# Swapping nanobody side chains against a Domibacillus PqqD family protein

The surface this nanobody came to cover, on a PqqD family protein from an unclassified Domibacillus, was mostly helices and loops, with a little strand at one edge. It mixed acidic side chains with nonpolar ones.

Target, possibly one domain of the full protein: MTTYVRKSEADAVELDGEWIILNMEQYTVTTINEVGGFCWELLRDKQTPESIAQAVMKEYDTQGRAVEADIEEFLAHLSRCELVDYERE

Starting nanobody: QVQLVESGGGLVQAGGSLRLSCAASGIPVSNATMAWYRQDPGKQRALVARIIIRGYLYYDDSVKGRFTISRDNAKNTVHLQMNSLKPEDTAVYYCNAQRYFGIDGYWGQGTQVTVSS

Backbone model:
């Protein structure tokens, strides 16, 4: 089980329905959409792909999609962009 | 595979109207942030209108009151109704889809809109 939390050097602003995440250490910019921003706010605290998936399914109509797999891909992307820390158990 | 196909562009006189359509396949438009962008020669693409998954609408100030973005979930299409067109609206217009988190962005081929005086 892997937990994720956003890095302290990453901060975000919402603009016109889009989220812009700044990594202040790497001086990089990453854009994500509304649902990504919802997940980003959850990552203020440690989360698992499962806990994020449950929150997304509660907030959005996912129409039976494999939400947990999509969230694992999203978290991997954030990790590659150096926006989250993770811990394996 | 996700595909977006724009249509409805063309030549129109100032004051006229056009309706752009974006037919999506491989992605339900209800599960994506959908947008129209425009591109002027030598410039980056600029947002014109956006509809997010929950249905909120955002418009560039230059088109508010003249353009309307909408989606038709049954036909899996997104539209841009362009009214009171001005010569400065001349550009290539692109449909954009951002799945779930905005990582997987998809673009159409673009459709030319030309507004003559």
């Amino acid at each position: 089980m892997t937990t994720y939390v956003r890095k302290s050097e990453a901060d975000a602003v919402e603009l016109d329905g889009e989220w812009i995440i700044l990594n202040m250490e790497q001086y990089t910019v990453t854009t994500i959409n509304e649902v990504g921003g919802f997940c980003w706010e959850l990552l203020r605290d440690k989360q698992t792909p499962e806990s994020i998936a449950q929150a997304v399914m509660k907030e959005y109509d996912t129409q039976g999609r494999a939400v947990e797999a999509d969230i694992e891909e999203f978290l991997a992307h954030l990790s590659r962009c150096e926006l989250v820390d993770y811990e394996r158990e | 595979q996700v595909q977006l196909v724009e249509s409805g562009g063309g030549l129109v006189q100032a004051g006229g109207s056009l309706r752009l359509s974006c037919a999506a396949s491989g992605i339900p438009v209800s599960n994506a942030t959908m947008a129209w962008y425009r591109q002027d020669p030598g410039k980056q693409r600029a947002l014109v209108a956006r509809i997010i998954i929950r249905g909120y609408l955002y418009y560039d100030d230059s088109v508010k009151g003249r353009f309307t973005i909408s989606r038709d979930n049954a036909k899996n299409t997104v539209h841009l109704q362009m009214n009171s067109l001005k010569p400065e609206d001349t550009a290539v217009y692109y449909c954009n889809a951002q799945r779930y988190f905005g990582i997987d962005g998809y673009w159409g081929q673009g459709t030319q809109v030309t507004v003559s005086s």

All structures and outcomes here were computed, not measured, and each binding change reflected how a structure prediction model rated that variant's interface. Numbering runs sequentially along each chain, without an antibody scheme. Each variant was made from the best design so far, initially the starting nanobody, which had no reliable pose on the target.

## I52R

With I52R in place, predicted binding fell. Neither isoleucine nor arginine at this CDR2 position gave a trustworthy pose, so there were no contacts to explain the drop.

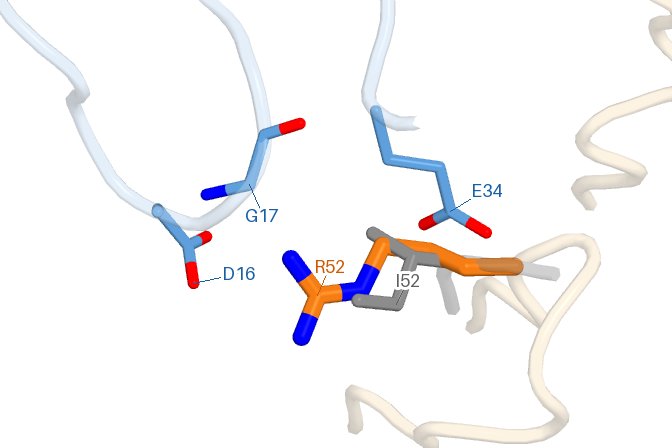
I52R near target D16, G17 and E34, with the old side chain gray, the new one orange and target residues blue. Only one of the repeated predictions is pictured each time, with dashes for its possible hydrogen bonds; the text goes by what most predictions agree on, which may be fewer bonds.

## I52Y

The binding outlook for I52Y was likely negative. An aromatic ring also left the pose unresolved, offering no structural explanation, and isoleucine stayed.

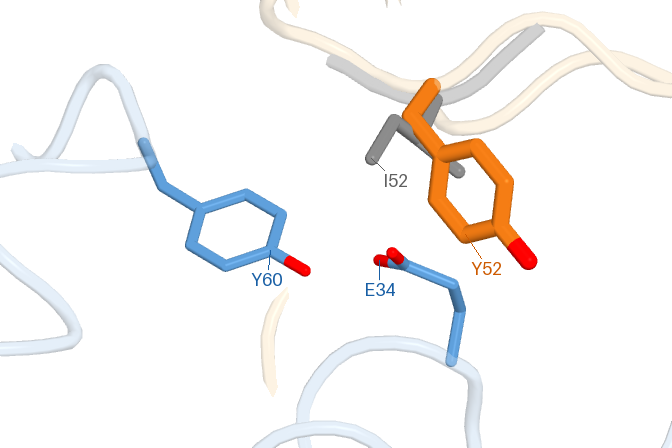
I52Y near target E34 and Y60, with the old binder laid onto the new pose.

## R54K

Against the starting design, R54K was predicted to bind better, and it became the best design so far. A confident pose appeared, in which this CDR2 lysine formed a salt bridge with target E59, made a backbone hydrogen bond to target E34, and packed against both and target Y60. A positive charge plausibly suited these glutamates, but arginine is positive too, so charge alone could not explain the gain.

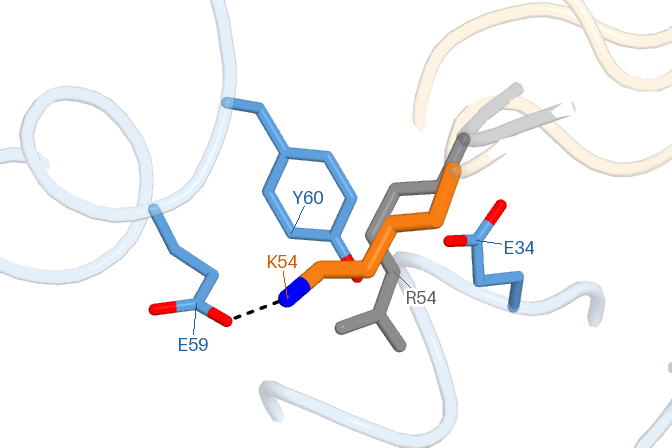
R54K with target E34, E59 and Y60.

## R50G+F101Y

Relative to the best design so far, R50G+F101Y made the modelled interaction much weaker, and the pose became uncertain. In CDR2, R50 had formed a salt bridge with target E18, hydrogen-bonded to the target's D16 backbone and rested on its G17. In CDR3, F101 had packed against target V35, G36, C39, D70, I71 and F74.

Glycine removed a charged anchor, while tyrosine added a hydroxyl at a largely nonpolar patch. Either could have been responsible.

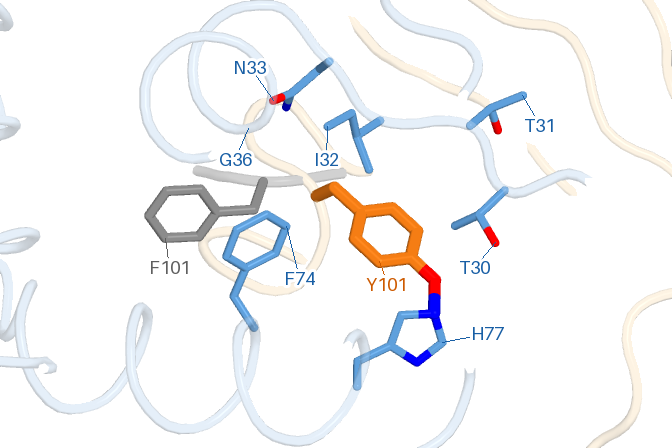
F101Y with nearby target residues, including N33, G36, F74 and H77.

## T33V+F101L

The T33V+F101L variant was predicted to bind more strongly, and both swaps were carried forward. In CDR1, threonine had only grazed target N33 and E34, whereas valine packed against that asparagine. L101 kept target V35, D70, I71 and F74 but gave up G36 and C39. Elsewhere, binder N31 gained packing on target Q63, and binder Y100 a hydrogen bond to target D70.

The smaller leucine may have let the loop settle differently, or valine may have fitted more snugly. Neither swap was tested alone.

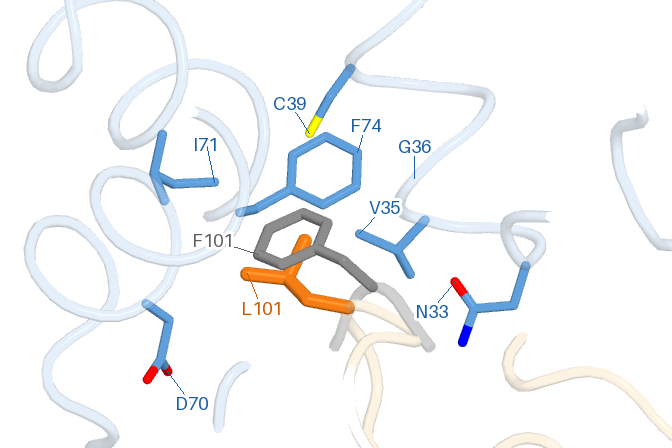
F101L with target residues including V35, D70, I71 and F74.

## Y58E

With Y58E in place, computed binding fell sharply. This CDR2 tyrosine had lain against the target's D16 and G17, and glutamate left no dependable pose. Glycine exposes backbone that a flat ring can cover, so losing the ring was a plausible cause.

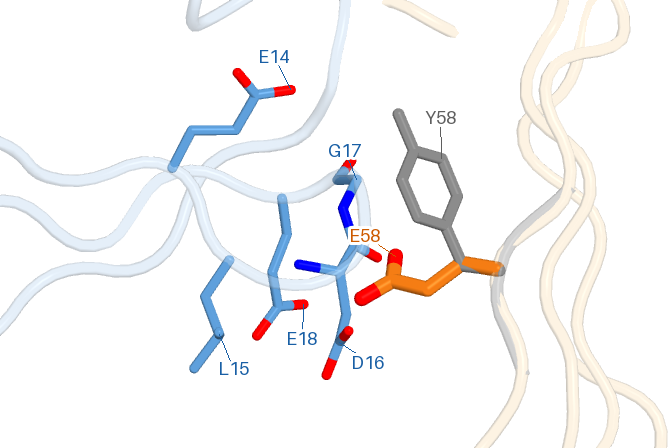
Y58E laid onto the earlier design's pose, near target E14 through E18.

## R50V+I53M

The predicted outlook for R50V+I53M was strongly negative, with no reliable pose. Valine could not reproduce R50's salt bridge to target E18 or its hydrogen bond to target D16. I53, also in CDR2, had packed on target Y60 and made a backbone hydrogen bond to target E34. Removing R50 had now featured in two large drops, which was suggestive, but each came with a second swap.

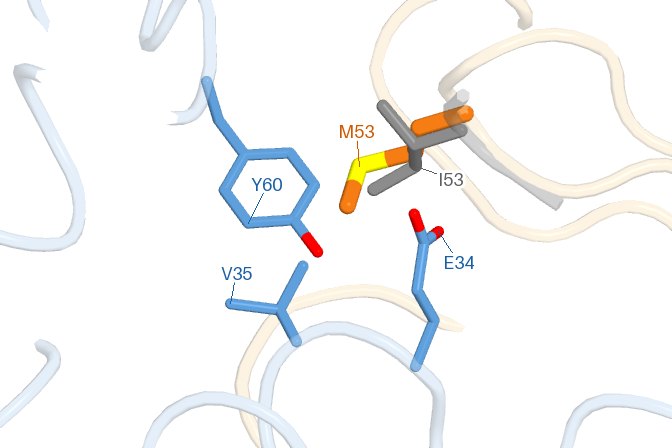
I53M laid onto the earlier design's pose, near target E34, V35 and Y60.

## Y58N

Y58N came out far worse in the prediction than the best design so far. Tyrosine's packing on target D16 and G17 gave way to an uncertain pose. Since asparagine is neutral, charge repulsion was not needed for a drop here, and the missing ring seemed the likelier cause.

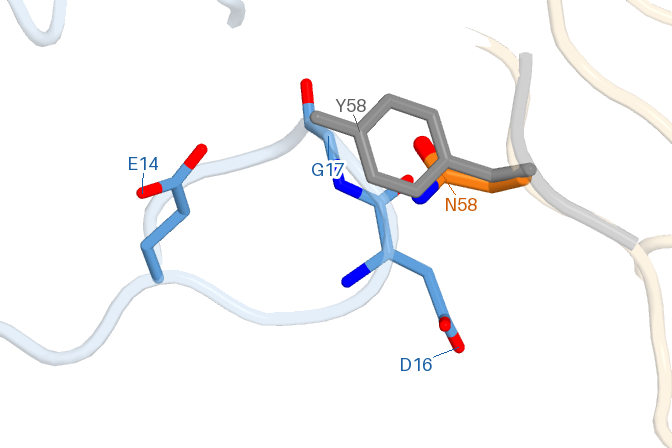
Y58N laid onto the earlier design's pose, near target E14, D16 and G17.

## L101N+I103R

L101N+I103R made the modelled interaction much weaker, and the model could no longer place the binder with confidence. In CDR3, L101 had sat against target V35, D70, I71 and F74, and I103 against target E73 and F74. Both swaps put polar groups where hydrocarbon had covered the target, which was probably costly, though their shares could not be separated.

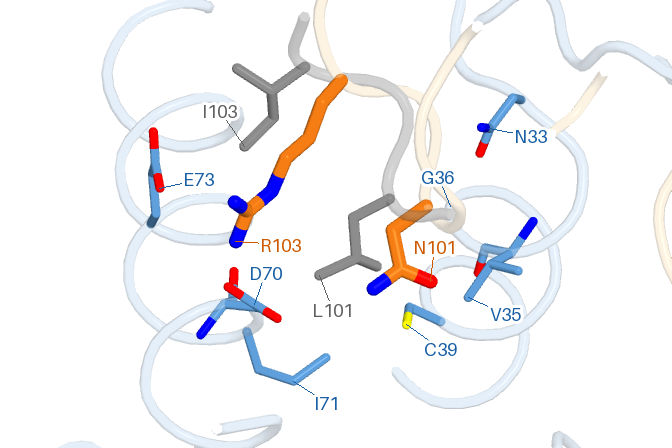
L101N+I103R laid onto the earlier design's pose, near target residues including V35, I71 and E73.

## I103K

The I103K variant was expected to bind about as strongly as the best design so far, and was not adopted. Isoleucine's packing on target E73 and F74 disappeared, and lysine found no consistent partner, even with that glutamate nearby. Position 103 therefore looked fairly tolerant. This cast suspicion on L101N in the previous variant, although lysine is an imperfect stand-in for arginine.

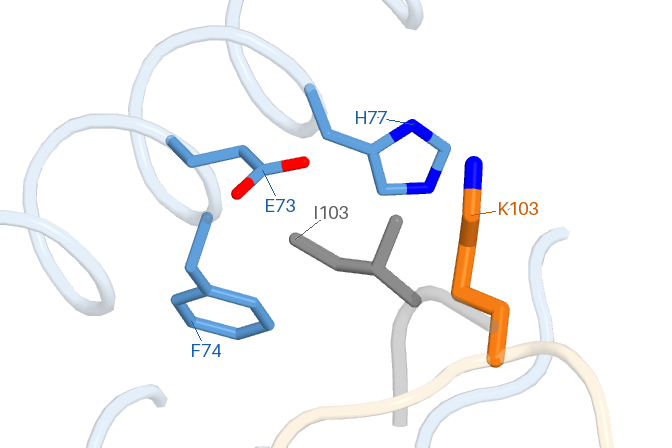
I103K with target E73, F74 and H77.

## Y58R

With Y58R in place, predicted binding fell. A pose survived, but arginine only brushed target L15 and D16, where tyrosine had packed on D16 and G17. Binder N31 gained a hydrogen bond to the target's D61 backbone, and binder G102 a backbone hydrogen bond to target N33. Apparently neither these nor a positive charge beside an acidic loop made up for the ring.

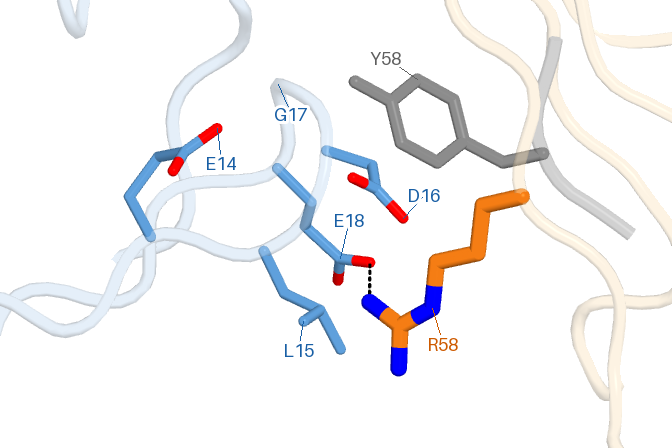
Y58R with target E14 through E18.

## K54R

The computed outlook for restoring arginine with K54R was negative. It kept the backbone hydrogen bond to target E34, the salt bridge to target E59 and the packing on target Y60. It lost packing on E59 but added a salt bridge to E34 and a hydrogen bond to Y60. The contacts did not explain the drop, though it agreed with the earlier preference for lysine.

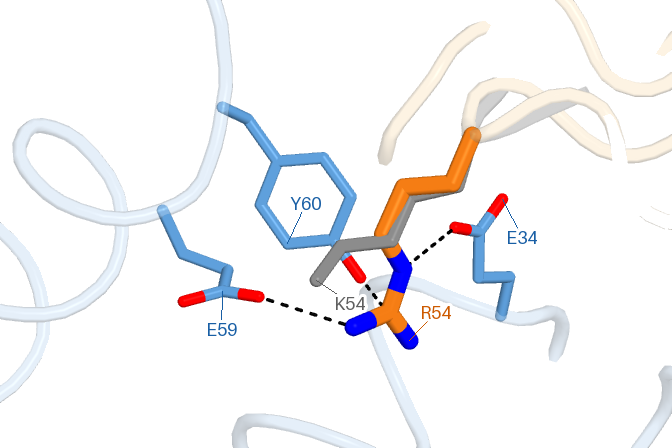
K54R with target E34, E59 and Y60.

## Y58H

Y58H was predicted to bind far worse than the best design so far, and its pose was unreliable. Histidine is aromatic, but its smaller, more polar ring was presumably a poor substitute for tyrosine's against target D16 and G17.

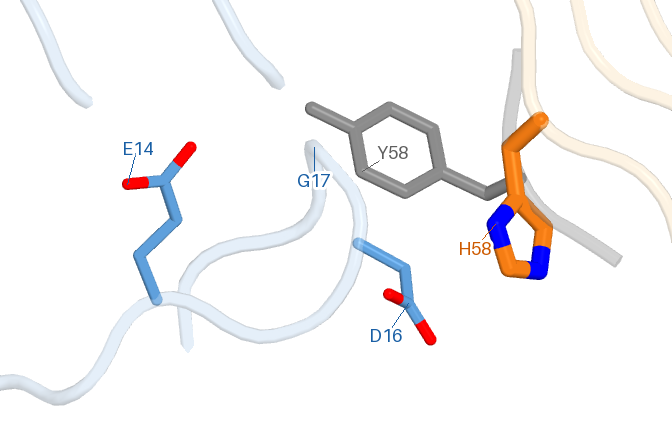
Y58H with target E14, D16 and G17.

## K54L

K54L made the modelled interaction much weaker and left no trustworthy pose. Lysine had packed on target E59 and Y60 and formed a salt bridge with the glutamate, which leucine cannot do. Taken with the arginine results, this suggested that the site favored a positive charge, preferably on lysine's slimmer side chain.

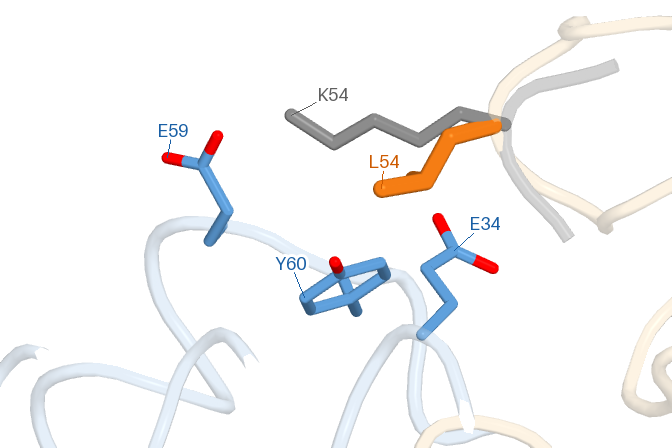
K54L laid onto the earlier design's pose, near target E34, E59 and Y60.

## Y100M

The Y100M variant was predicted to bind much more strongly, and became the best design so far. This CDR3 tyrosine had packed on target V35, R65 and D70 and hydrogen-bonded to D70. Methionine kept V35, picked up target Y60 and T62, and made a backbone hydrogen bond to target N33.

Binder N31 also gained a hydrogen bond to the target's D61 backbone, and binder R99 no longer sat close to the like-charged target R65. A flexible nonpolar side chain probably fitted this spot better and let the loop shift away from that repulsion.

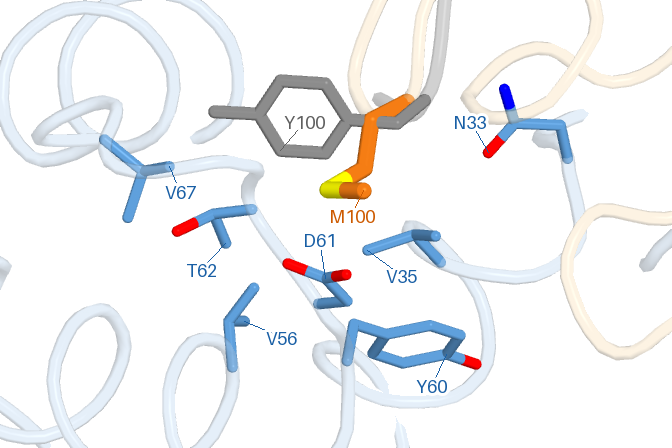
Y100M with target residues including N33, V35, Y60 and T62.

## Y58F

With Y58F in place, predicted binding stayed level, and tyrosine was retained. Phenylalanine packed on the same target D16 and G17, although binder M100 lost its backbone hydrogen bond to target N33. The hydroxyl appeared dispensable, pointing to the six-membered ring as the useful feature.

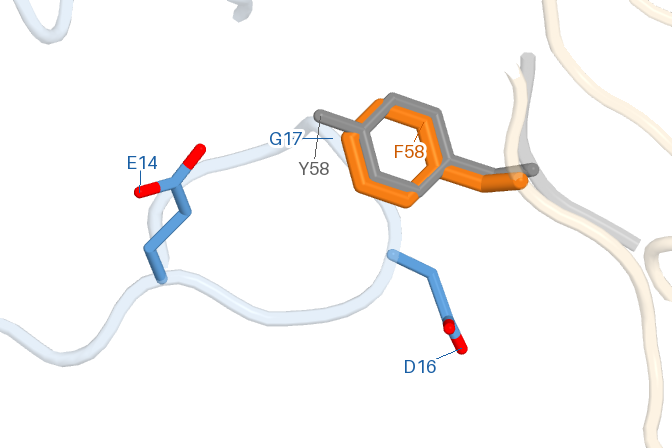
Y58F with target E14, D16 and G17.

## The resulting design

The best design overall carried T33V+R54K+Y100M+F101L. It had a confidently modelled interface and was predicted to bind far better than the start.

Final nanobody: QVQLVESGGGLVQAGGSLRLSCAASGIPVSNAVMAWYRQDPGKQRALVARIIIKGYLYYDDSVKGRFTISRDNAKNTVHLQMNSLKPEDTAVYYCNAQRMLGIDGYWGQGTQVTVSS

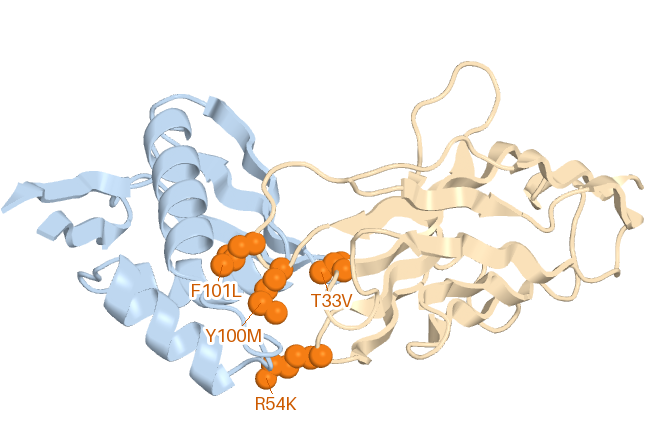
The final complex, with the target pale blue, the binder pale orange and side chains that differ from the start as orange spheres.

## What this target wanted from a binder

In CDR2, the predictions favored lysine at 54, paired with target E59, and tyrosine or phenylalanine at 58, over target D16 and G17. They disfavored arginine and especially leucine at 54, and every charged or smaller polar residue tried at 58. R50, bridging to target E18, looked worth keeping, though it was never changed alone. I52 and I53 lay beside target E34, but neither was tested alone in a confidently placed design.

In CDR3, the predictions favored nonpolar, nonaromatic side chains: methionine at 100 against target V35, Y60 and T62, and, less certainly, leucine at 101 against target V35, I71 and F74. Position 103 tolerated lysine without gain. CDR1 added V33 against target N33, and hydrogen bonds from S30 and N31 to target Q63 and D61.

Overall, the predictions favored positive charge at specific glutamates and well-fitted nonpolar packing elsewhere. They gave no support to adding positive charge wherever the target was acidic, or to trading that packing for polar groups.